# Designing a nanobody against PqqD

The target is the pyrroloquinoline quinone biosynthesis peptide chaperone PqqD, from an unclassified Caballeronia.

Target sequence: MNIPMARARPRLRAPFRIEWDAYRRTVAIVHPLGRAELNRSAGEILSLCDGTRALDDIIDALEARFHATGLAADVSRFIDEARSRGWLD

Starting nanobody, numbered sequentially along the chain: QVQLQESGGGLVQAGGSLRLSCAASGRISSIGSVGWFRQAPGKEREFVATVDWIIGDTVYADFVKGRFTLSRDNAKNMVYLQMNSLKPEDTAVYYCGAKSPLSTGDSESDFEYWGQGTQVTVSS

A model of the two together, with the target as the first chain:
Amino acid sequence: MNIPMARARPRLRAPFRIEWDAYRRTVAIVHPLGRAELNRSAGEILSLCDGTRALDDIIDALEARFHATGLAADVSRFIDEARSRGWLD
Amino acid sequence: QVQLQESGGGLVQAGGSLRLSCAASGRISSIGSVGWFRQAPGKEREFVATVDWIIGDTVYADFVKGRFTLSRDNAKNMVYLQMNSLKPEDTAVYYCGAKSPLSTGDSESDFEYWGQGTQVTVSS
């Protein structure tokens, strides 16, 4: 039996959105009441937080895309921080 | 908090190379990027290079592009600045700095944590 849990698959809390600007090479988290620029890694991680991926799947996707290893602790800590800021469910 | 410790500075002839290291410890979760600044006598601390902590993307100041290479090793919590083709105008104290994921600018005020600095002297 697979019972989804709200925090088992990180999901960006509505109405937050991630907005990429390819020309300026910038990314931001956007809310109707304001926005904040993010570094690229924050933008890449939050863009995968759509409620369809467990934490391990997010880590695997990032490691595969950026040809990296050893990201588990760093990504996990970032997601905990993003939750504490109210950006993720 | 985050602690940063530089090493690898020294005296080198023009055209030579040095590799600077920065060891990060403490609350690593606060780090979005780590970078290098430098300060020559009588000048403001100026941006040299920064690397995104998680995915490794790099940004270089225009004056060092092509000569310096910044890299990081997450398993060891280390950042390295390989400096090649050094010129006398590269003489400065080099500082390692760290900023949060919300600090996207490359000025001194955007960086929250700093090391003690390591002297690089390039003789002509």

All structures and binding effects described here are predicted by computation, not measured in a laboratory.

## Ser103→Gly

Replacing Ser103 in the nanobody's CDR3 with glycine is predicted to strengthen binding. Serine has no lasting contact with the target, whereas glycine forms a backbone-to-backbone hydrogen bond with target Glu37. Glycine's flexibility may let the loop settle against this strand. This becomes the working design.

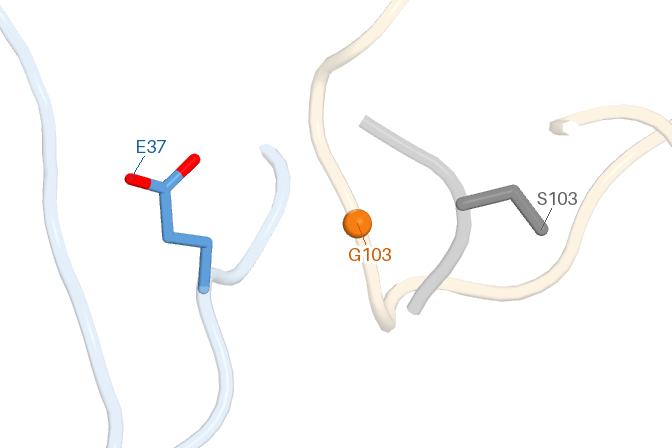
Ser103→Gly beside target Glu37, with the old side chain in gray, the new one in orange and target residues in blue. Each close-up shows one of several predicted models, with close polar atoms joined by dashes; a bond that most other predictions lack is treated as absent in the text.

## Asp52→Asn

In CDR2, Asp52→Asn is predicted to weaken binding sharply. Aspartate hydrogen-bonds to target Asn39 and Ser41, including the Ser41 backbone, while the variant has no reliable bound arrangement. Asparagine is similar in size but neutral, so this site at the start of a target helix probably favors a charged hydrogen-bond acceptor. Asp52 stays.

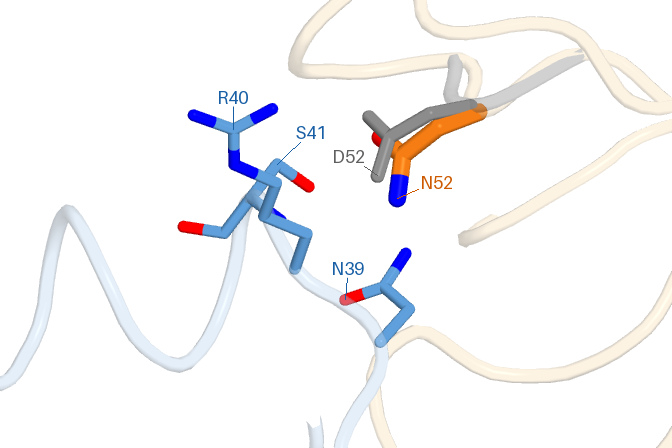
Asp52→Asn laid onto the earlier design's pose, near target Asn39, Arg40 and Ser41.

## Ile54→Tyr

Ile54→Tyr, also in CDR2, is predicted to destabilize the complex severely. Isoleucine rests against target Ile45, Asp74 and Phe78. With tyrosine, no convincing placement emerges, perhaps because its long ring cannot fit this largely nonpolar patch. Isoleucine is kept.

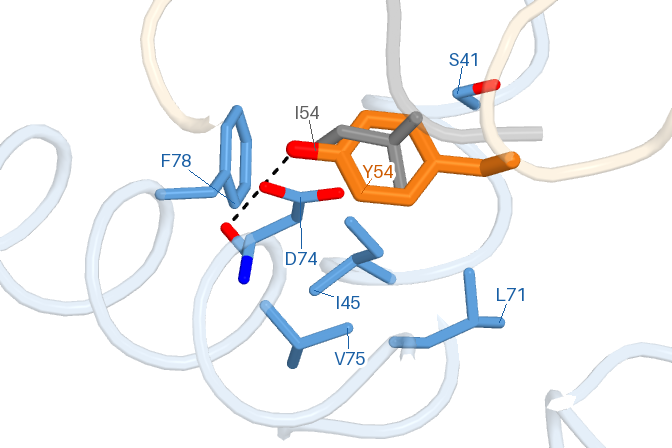
Ile54→Tyr among target Ser41, Ile45, Leu71, Asp74, Val75 and Phe78.

## Asp52→Gln

A large loss of binding is predicted for Asp52→Gln. Where aspartate bonds to target Asn39 and Ser41, glutamine leaves the nanobody's placement uncertain. It lacks the charge, as asparagine does, and adds length, which again suggests a need for a short acid. The working design is unchanged.

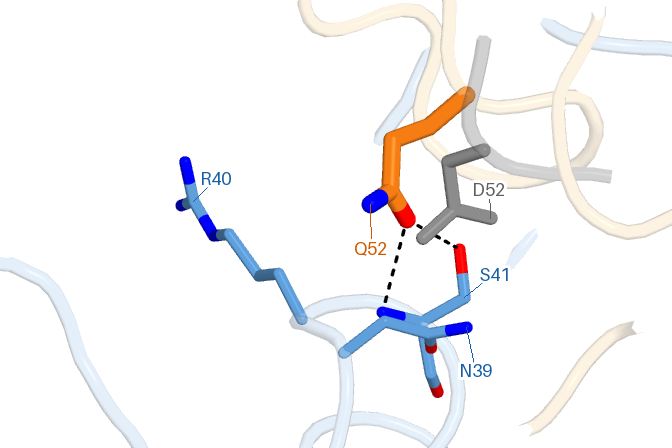
Asp52→Gln with target Asn39, Arg40 and Ser41.

## Ser30→Ala + Pro101→Thr

Together, Ser30→Ala in CDR1 and Pro101→Thr in CDR3 are predicted to weaken binding. Position 30 gives up only a glancing contact with target Glu81. Threonine preserves proline's backbone bond to target Asn39 and its contact with Phe78, and bonds further to Asn39. However, nanobody Gly32 and Asp52 lose their hydrogen bonds to Asn39, so that network may be disturbed. Neither replacement can be singled out, and both are dropped.

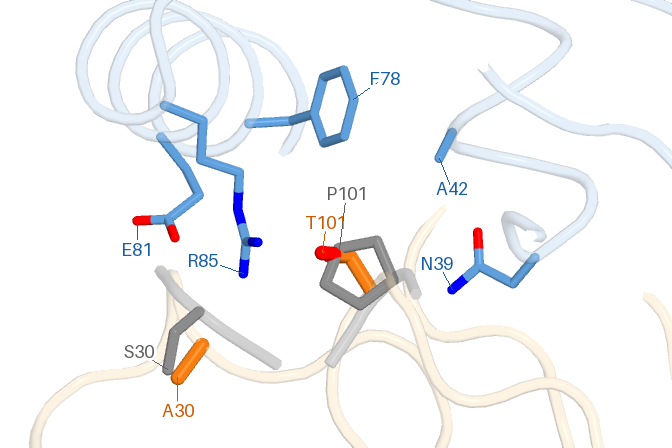
Ser30→Ala + Pro101→Thr with target Asn39, Ala42, Phe78, Glu81 and Arg85.

## Pro101→Phe

Pro101→Phe is predicted to strengthen binding greatly. The backbone bond to target Asn39 survives, and where proline packs only against Phe78, the ring also reaches Ala42, Glu81, Arg85 and Trp87. It appears to fill a pocket lined by aromatic rings and the carbon stems of charged side chains. In CDR1, Ile28 now meets target Arg77, and Ser29 hydrogen-bonds to target Glu81. Phe101 joins the working design.

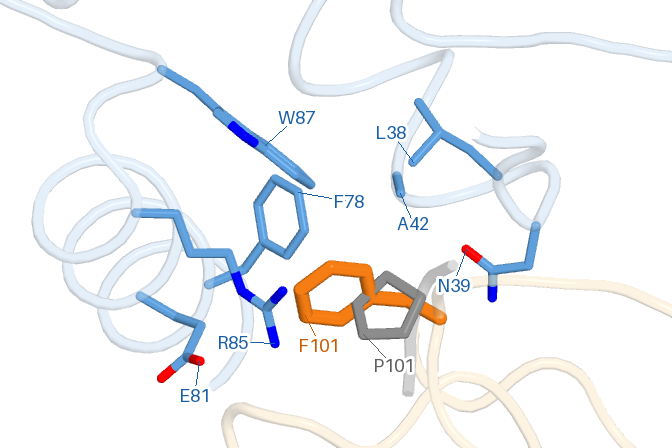
Pro101→Phe among target Leu38, Asn39, Ala42, Phe78, Glu81, Arg85 and Trp87.

## Phe101→His + Gly103→Ser

The pair Phe101→His + Gly103→Ser leaves predicted binding about the same. Histidine stays against target Ala42 and Phe78 and adds a hydrogen bond to Asn39, but loses Glu81, Arg85 and Trp87. Serine gives up the backbone bond to target Glu37. New contacts from nanobody Ser30 may compensate, though the contacts do not fully explain the tolerance. Phe101 and Gly103 remain.

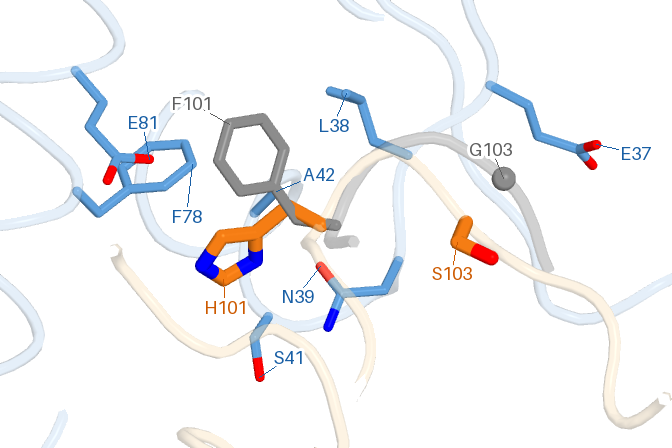
Phe101→His + Gly103→Ser with target Glu37, Leu38, Asn39, Ser41, Ala42, Phe78 and Glu81.

## Leu102→Ile

Leu102→Ile in CDR3 is predicted to have little effect on the complex. Both isomers lie against target Trp87, suggesting that this ring accepts a nonpolar neighbor with either branching pattern. Leucine stays in the working design.

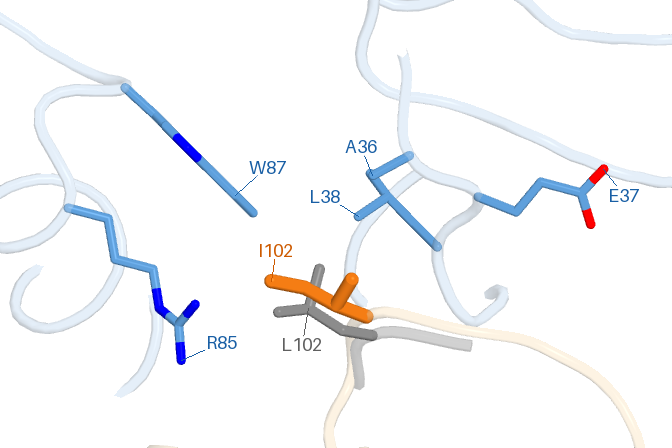
Leu102→Ile near target Ala36, Glu37, Leu38, Arg85 and Trp87.

## Ser33→Trp

Predicted binding hardly moves with Ser33→Trp in CDR1. Serine only grazes target Asn39, while tryptophan packs against it. Meanwhile, nanobody Ser29 loses its hydrogen bond to target Glu81, and Ile54 loses touch with target Ile45. The extra bulk seems to trade some contacts for others, and it is not adopted.

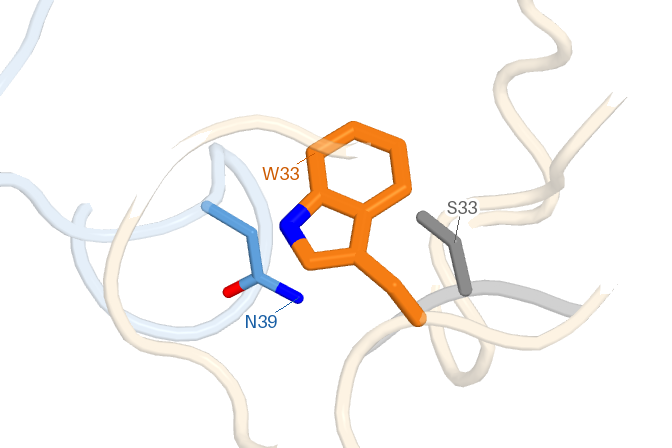
Ser33→Trp beside target Asn39.

## Asp57→Ser + Thr104→Gln

Combining Asp57→Ser in CDR2 with Thr104→Gln in CDR3 is predicted to leave stability essentially unchanged. Serine forfeits the salt bridge to target Arg40. Glutamine keeps threonine's contact with target Glu37, reaches Thr26, and hydrogen-bonds to the backbone of Val27 and Leu38. Gains and losses may cancel, or both may be minor. Neither replacement is carried forward.

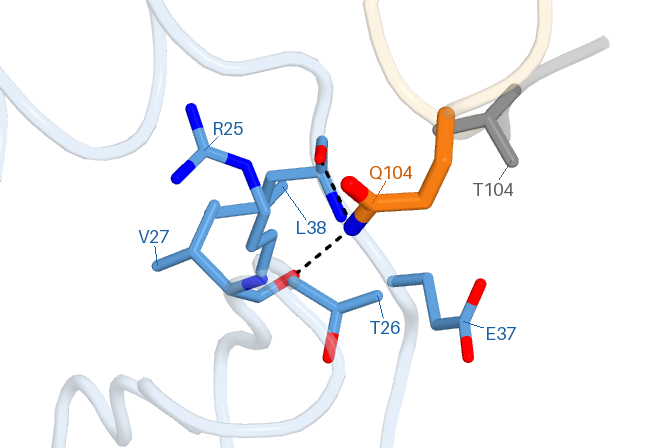
Thr104→Gln with target Arg25, Thr26, Val27, Glu37 and Leu38.

## Asp57→Glu

No appreciable change in binding is predicted for Asp57→Glu. The longer acid retains the salt bridge to target Arg40 and also packs against it. Arginine's flexible side chain can presumably meet either length. The working design keeps Asp57.

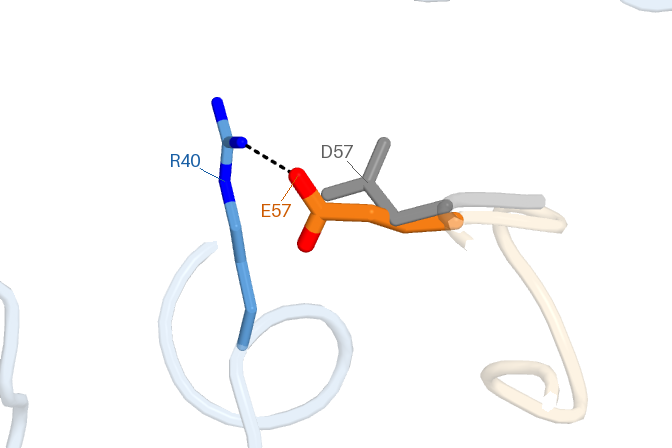
Asp57→Glu facing target Arg40.

## Ser100→Asp + Leu102→Val

Ser100→Asp + Leu102→Val, both in CDR3, is predicted to stabilize the complex. Serine has no persistent partner, but aspartate forms a salt bridge with target Arg85. Valine maintains leucine's contact with target Trp87. The new charge pair is a plausible contributor, although neither replacement is tested alone. Both enter the working design.

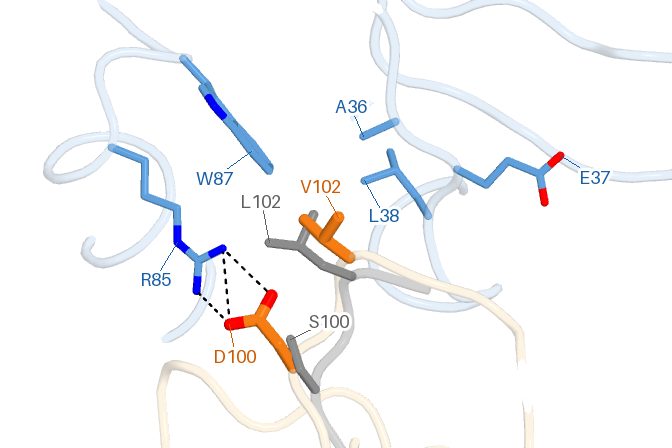
Ser100→Asp + Leu102→Val near target Ala36, Glu37, Leu38, Arg85 and Trp87.

## Phe101→Ser + Val102→Ile

With Phe101→Ser + Val102→Ile, binding is predicted to weaken markedly. Serine still hydrogen-bonds to target Asn39 through the backbone, but all of phenylalanine's packing disappears. Isoleucine keeps valine's contact with target Trp87 and adds Arg85. Because isoleucine was tolerated here earlier, the emptied pocket is the likelier cause, though this pair does not isolate it. Both are set aside.

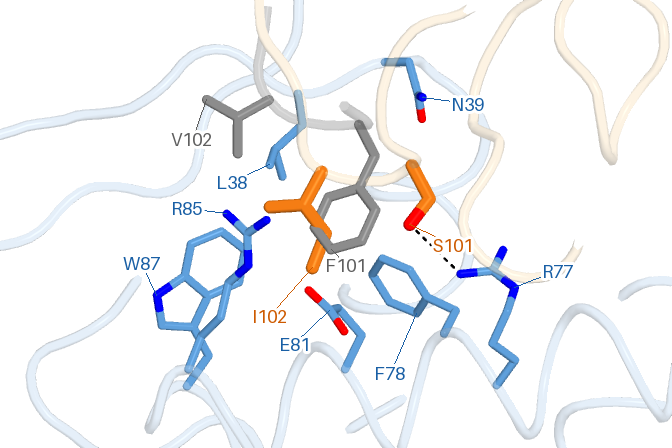
Phe101→Ser + Val102→Ile with target Leu38, Asn39, Arg77, Phe78, Glu81, Arg85 and Trp87.

## Asp52→Glu + Asp100→Tyr

Asp52→Glu + Asp100→Tyr is predicted to destabilize the complex substantially. Glutamate still bonds to target Ser41, but exchanges the Asn39 hydrogen bond for one to the Arg40 backbone. Tyrosine loses the salt bridge to target Arg85 and finds no steady partner. Altered geometry at 52, lost charge at 100, or both could be responsible. The two aspartates stay.

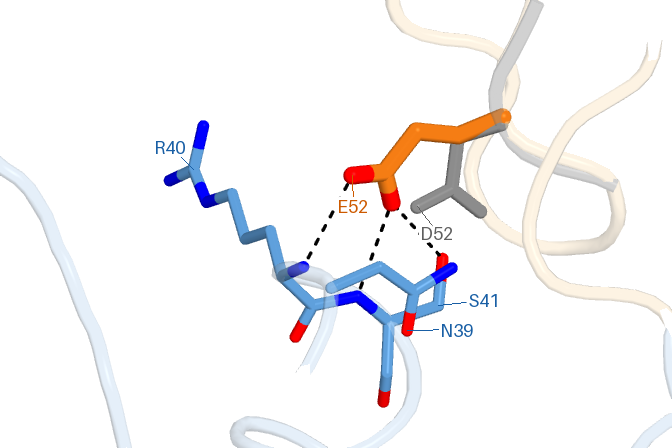
Asp52→Glu with target Asn39, Arg40 and Ser41.

## Arg27→His

In CDR1, Arg27→His makes little difference to predicted binding. Arginine forms a salt bridge with target Glu81 but sits near the like charge of target Arg85. Histidine offers a hydrogen bond to Glu81 instead, so reduced attraction may be balanced by reduced repulsion. Arg27 is retained.

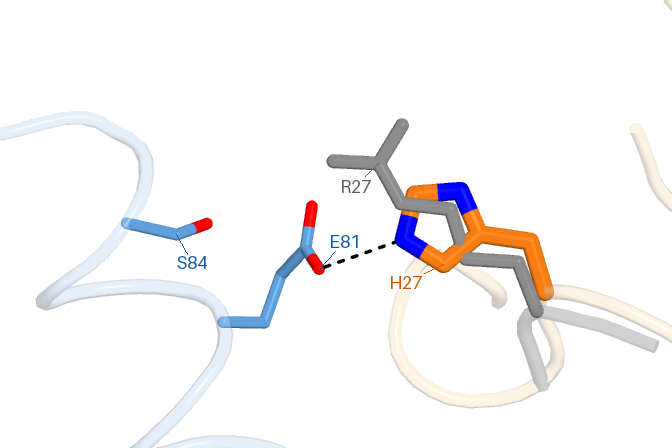
Arg27→His near target Glu81 and Ser84.

## Ser29→Val

Ser29→Val in CDR1 is predicted to weaken binding considerably. Serine touches target Arg77 and Glu81 and hydrogen-bonds to the latter. Valine keeps only Arg77, and neighboring nanobody Ile28 loses its own contact with that residue. The hydrogen bond also vanished with Ser33→Trp at little cost, so valine's branched bulk probably matters too, perhaps by shifting the loop. Serine stays.

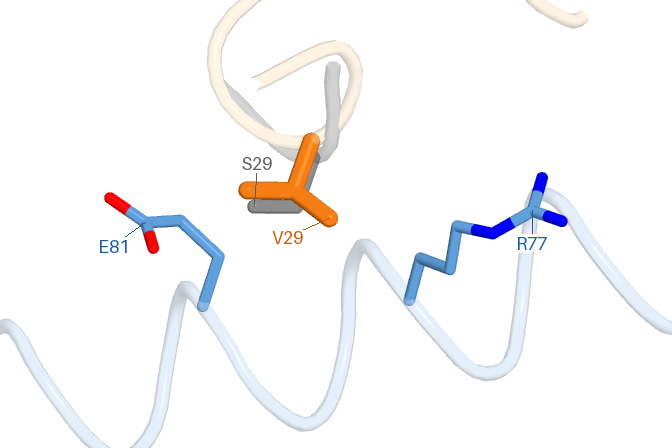
Ser29→Val with target Arg77 and Glu81.

## Phe101→Leu

The complex is predicted to be about equally stable with Phe101→Leu. Leucine preserves the backbone bond to target Asn39 and the packing against Phe78, Arg85 and Trp87, while losing Ala42 and Glu81. The pocket therefore seems to need bulk more than an aromatic ring. Phenylalanine remains in the working design.

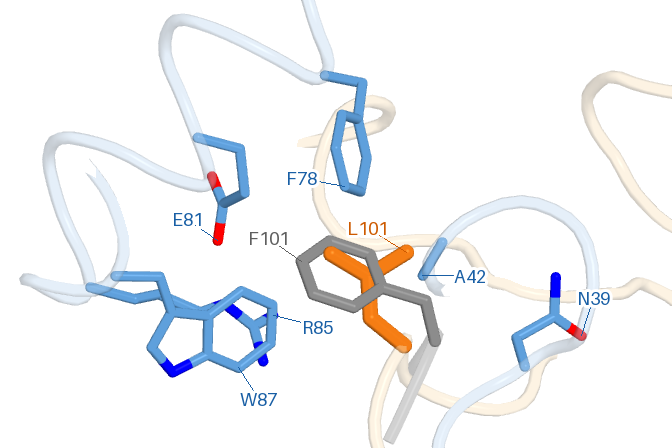
Phe101→Leu among target Asn39, Ala42, Phe78, Glu81, Arg85 and Trp87.

## The resulting nanobody

The best design overall carries Ser100→Asp + Pro101→Phe + Leu102→Val + Ser103→Gly, all in CDR3. It is predicted to bind much more strongly than the starting nanobody, with a confidently modelled interface.

Final sequence: QVQLQESGGGLVQAGGSLRLSCAASGRISSIGSVGWFRQAPGKEREFVATVDWIIGDTVYADFVKGRFTLSRDNAKNMVYLQMNSLKPEDTAVYYCGAKDFVGTGDSESDFEYWGQGTQVTVSS

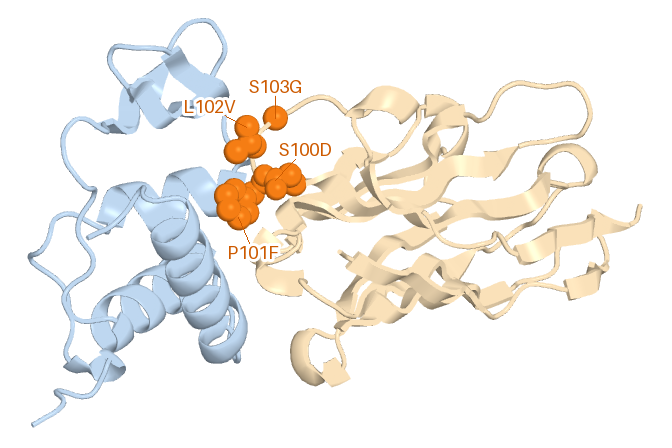
The whole final complex, with the target in pale blue, the nanobody in pale orange and side chains that differ from the start as orange spheres.

## What PqqD wants from a binder

The predictions favor a bulky side chain at nanobody position 101, in the pocket around target Phe78, Arg85 and Trp87. Phenylalanine gives a large predicted gain over proline, and leucine does about as well. Histidine is tolerated within a paired change, while the pairs containing serine or threonine fare worse. Alongside it, the favored loop has aspartate at 100 facing target Arg85, an aliphatic residue at 102 against target Trp87, and glycine at 103 pairing with the backbone of target Glu37.

Outside CDR3, the predictions favor keeping the short acid Asp52 at target Asn39 and Ser41, the compact nonpolar Ile54 by target Phe78, and the small polar Ser29 by target Arg77 and Glu81. They argue against amides at 52, tyrosine at 54 and valine at 29. Nanobody positions 27, 33, 57 and 104 appear more forgiving, though none of the replacements tried there improves predicted binding.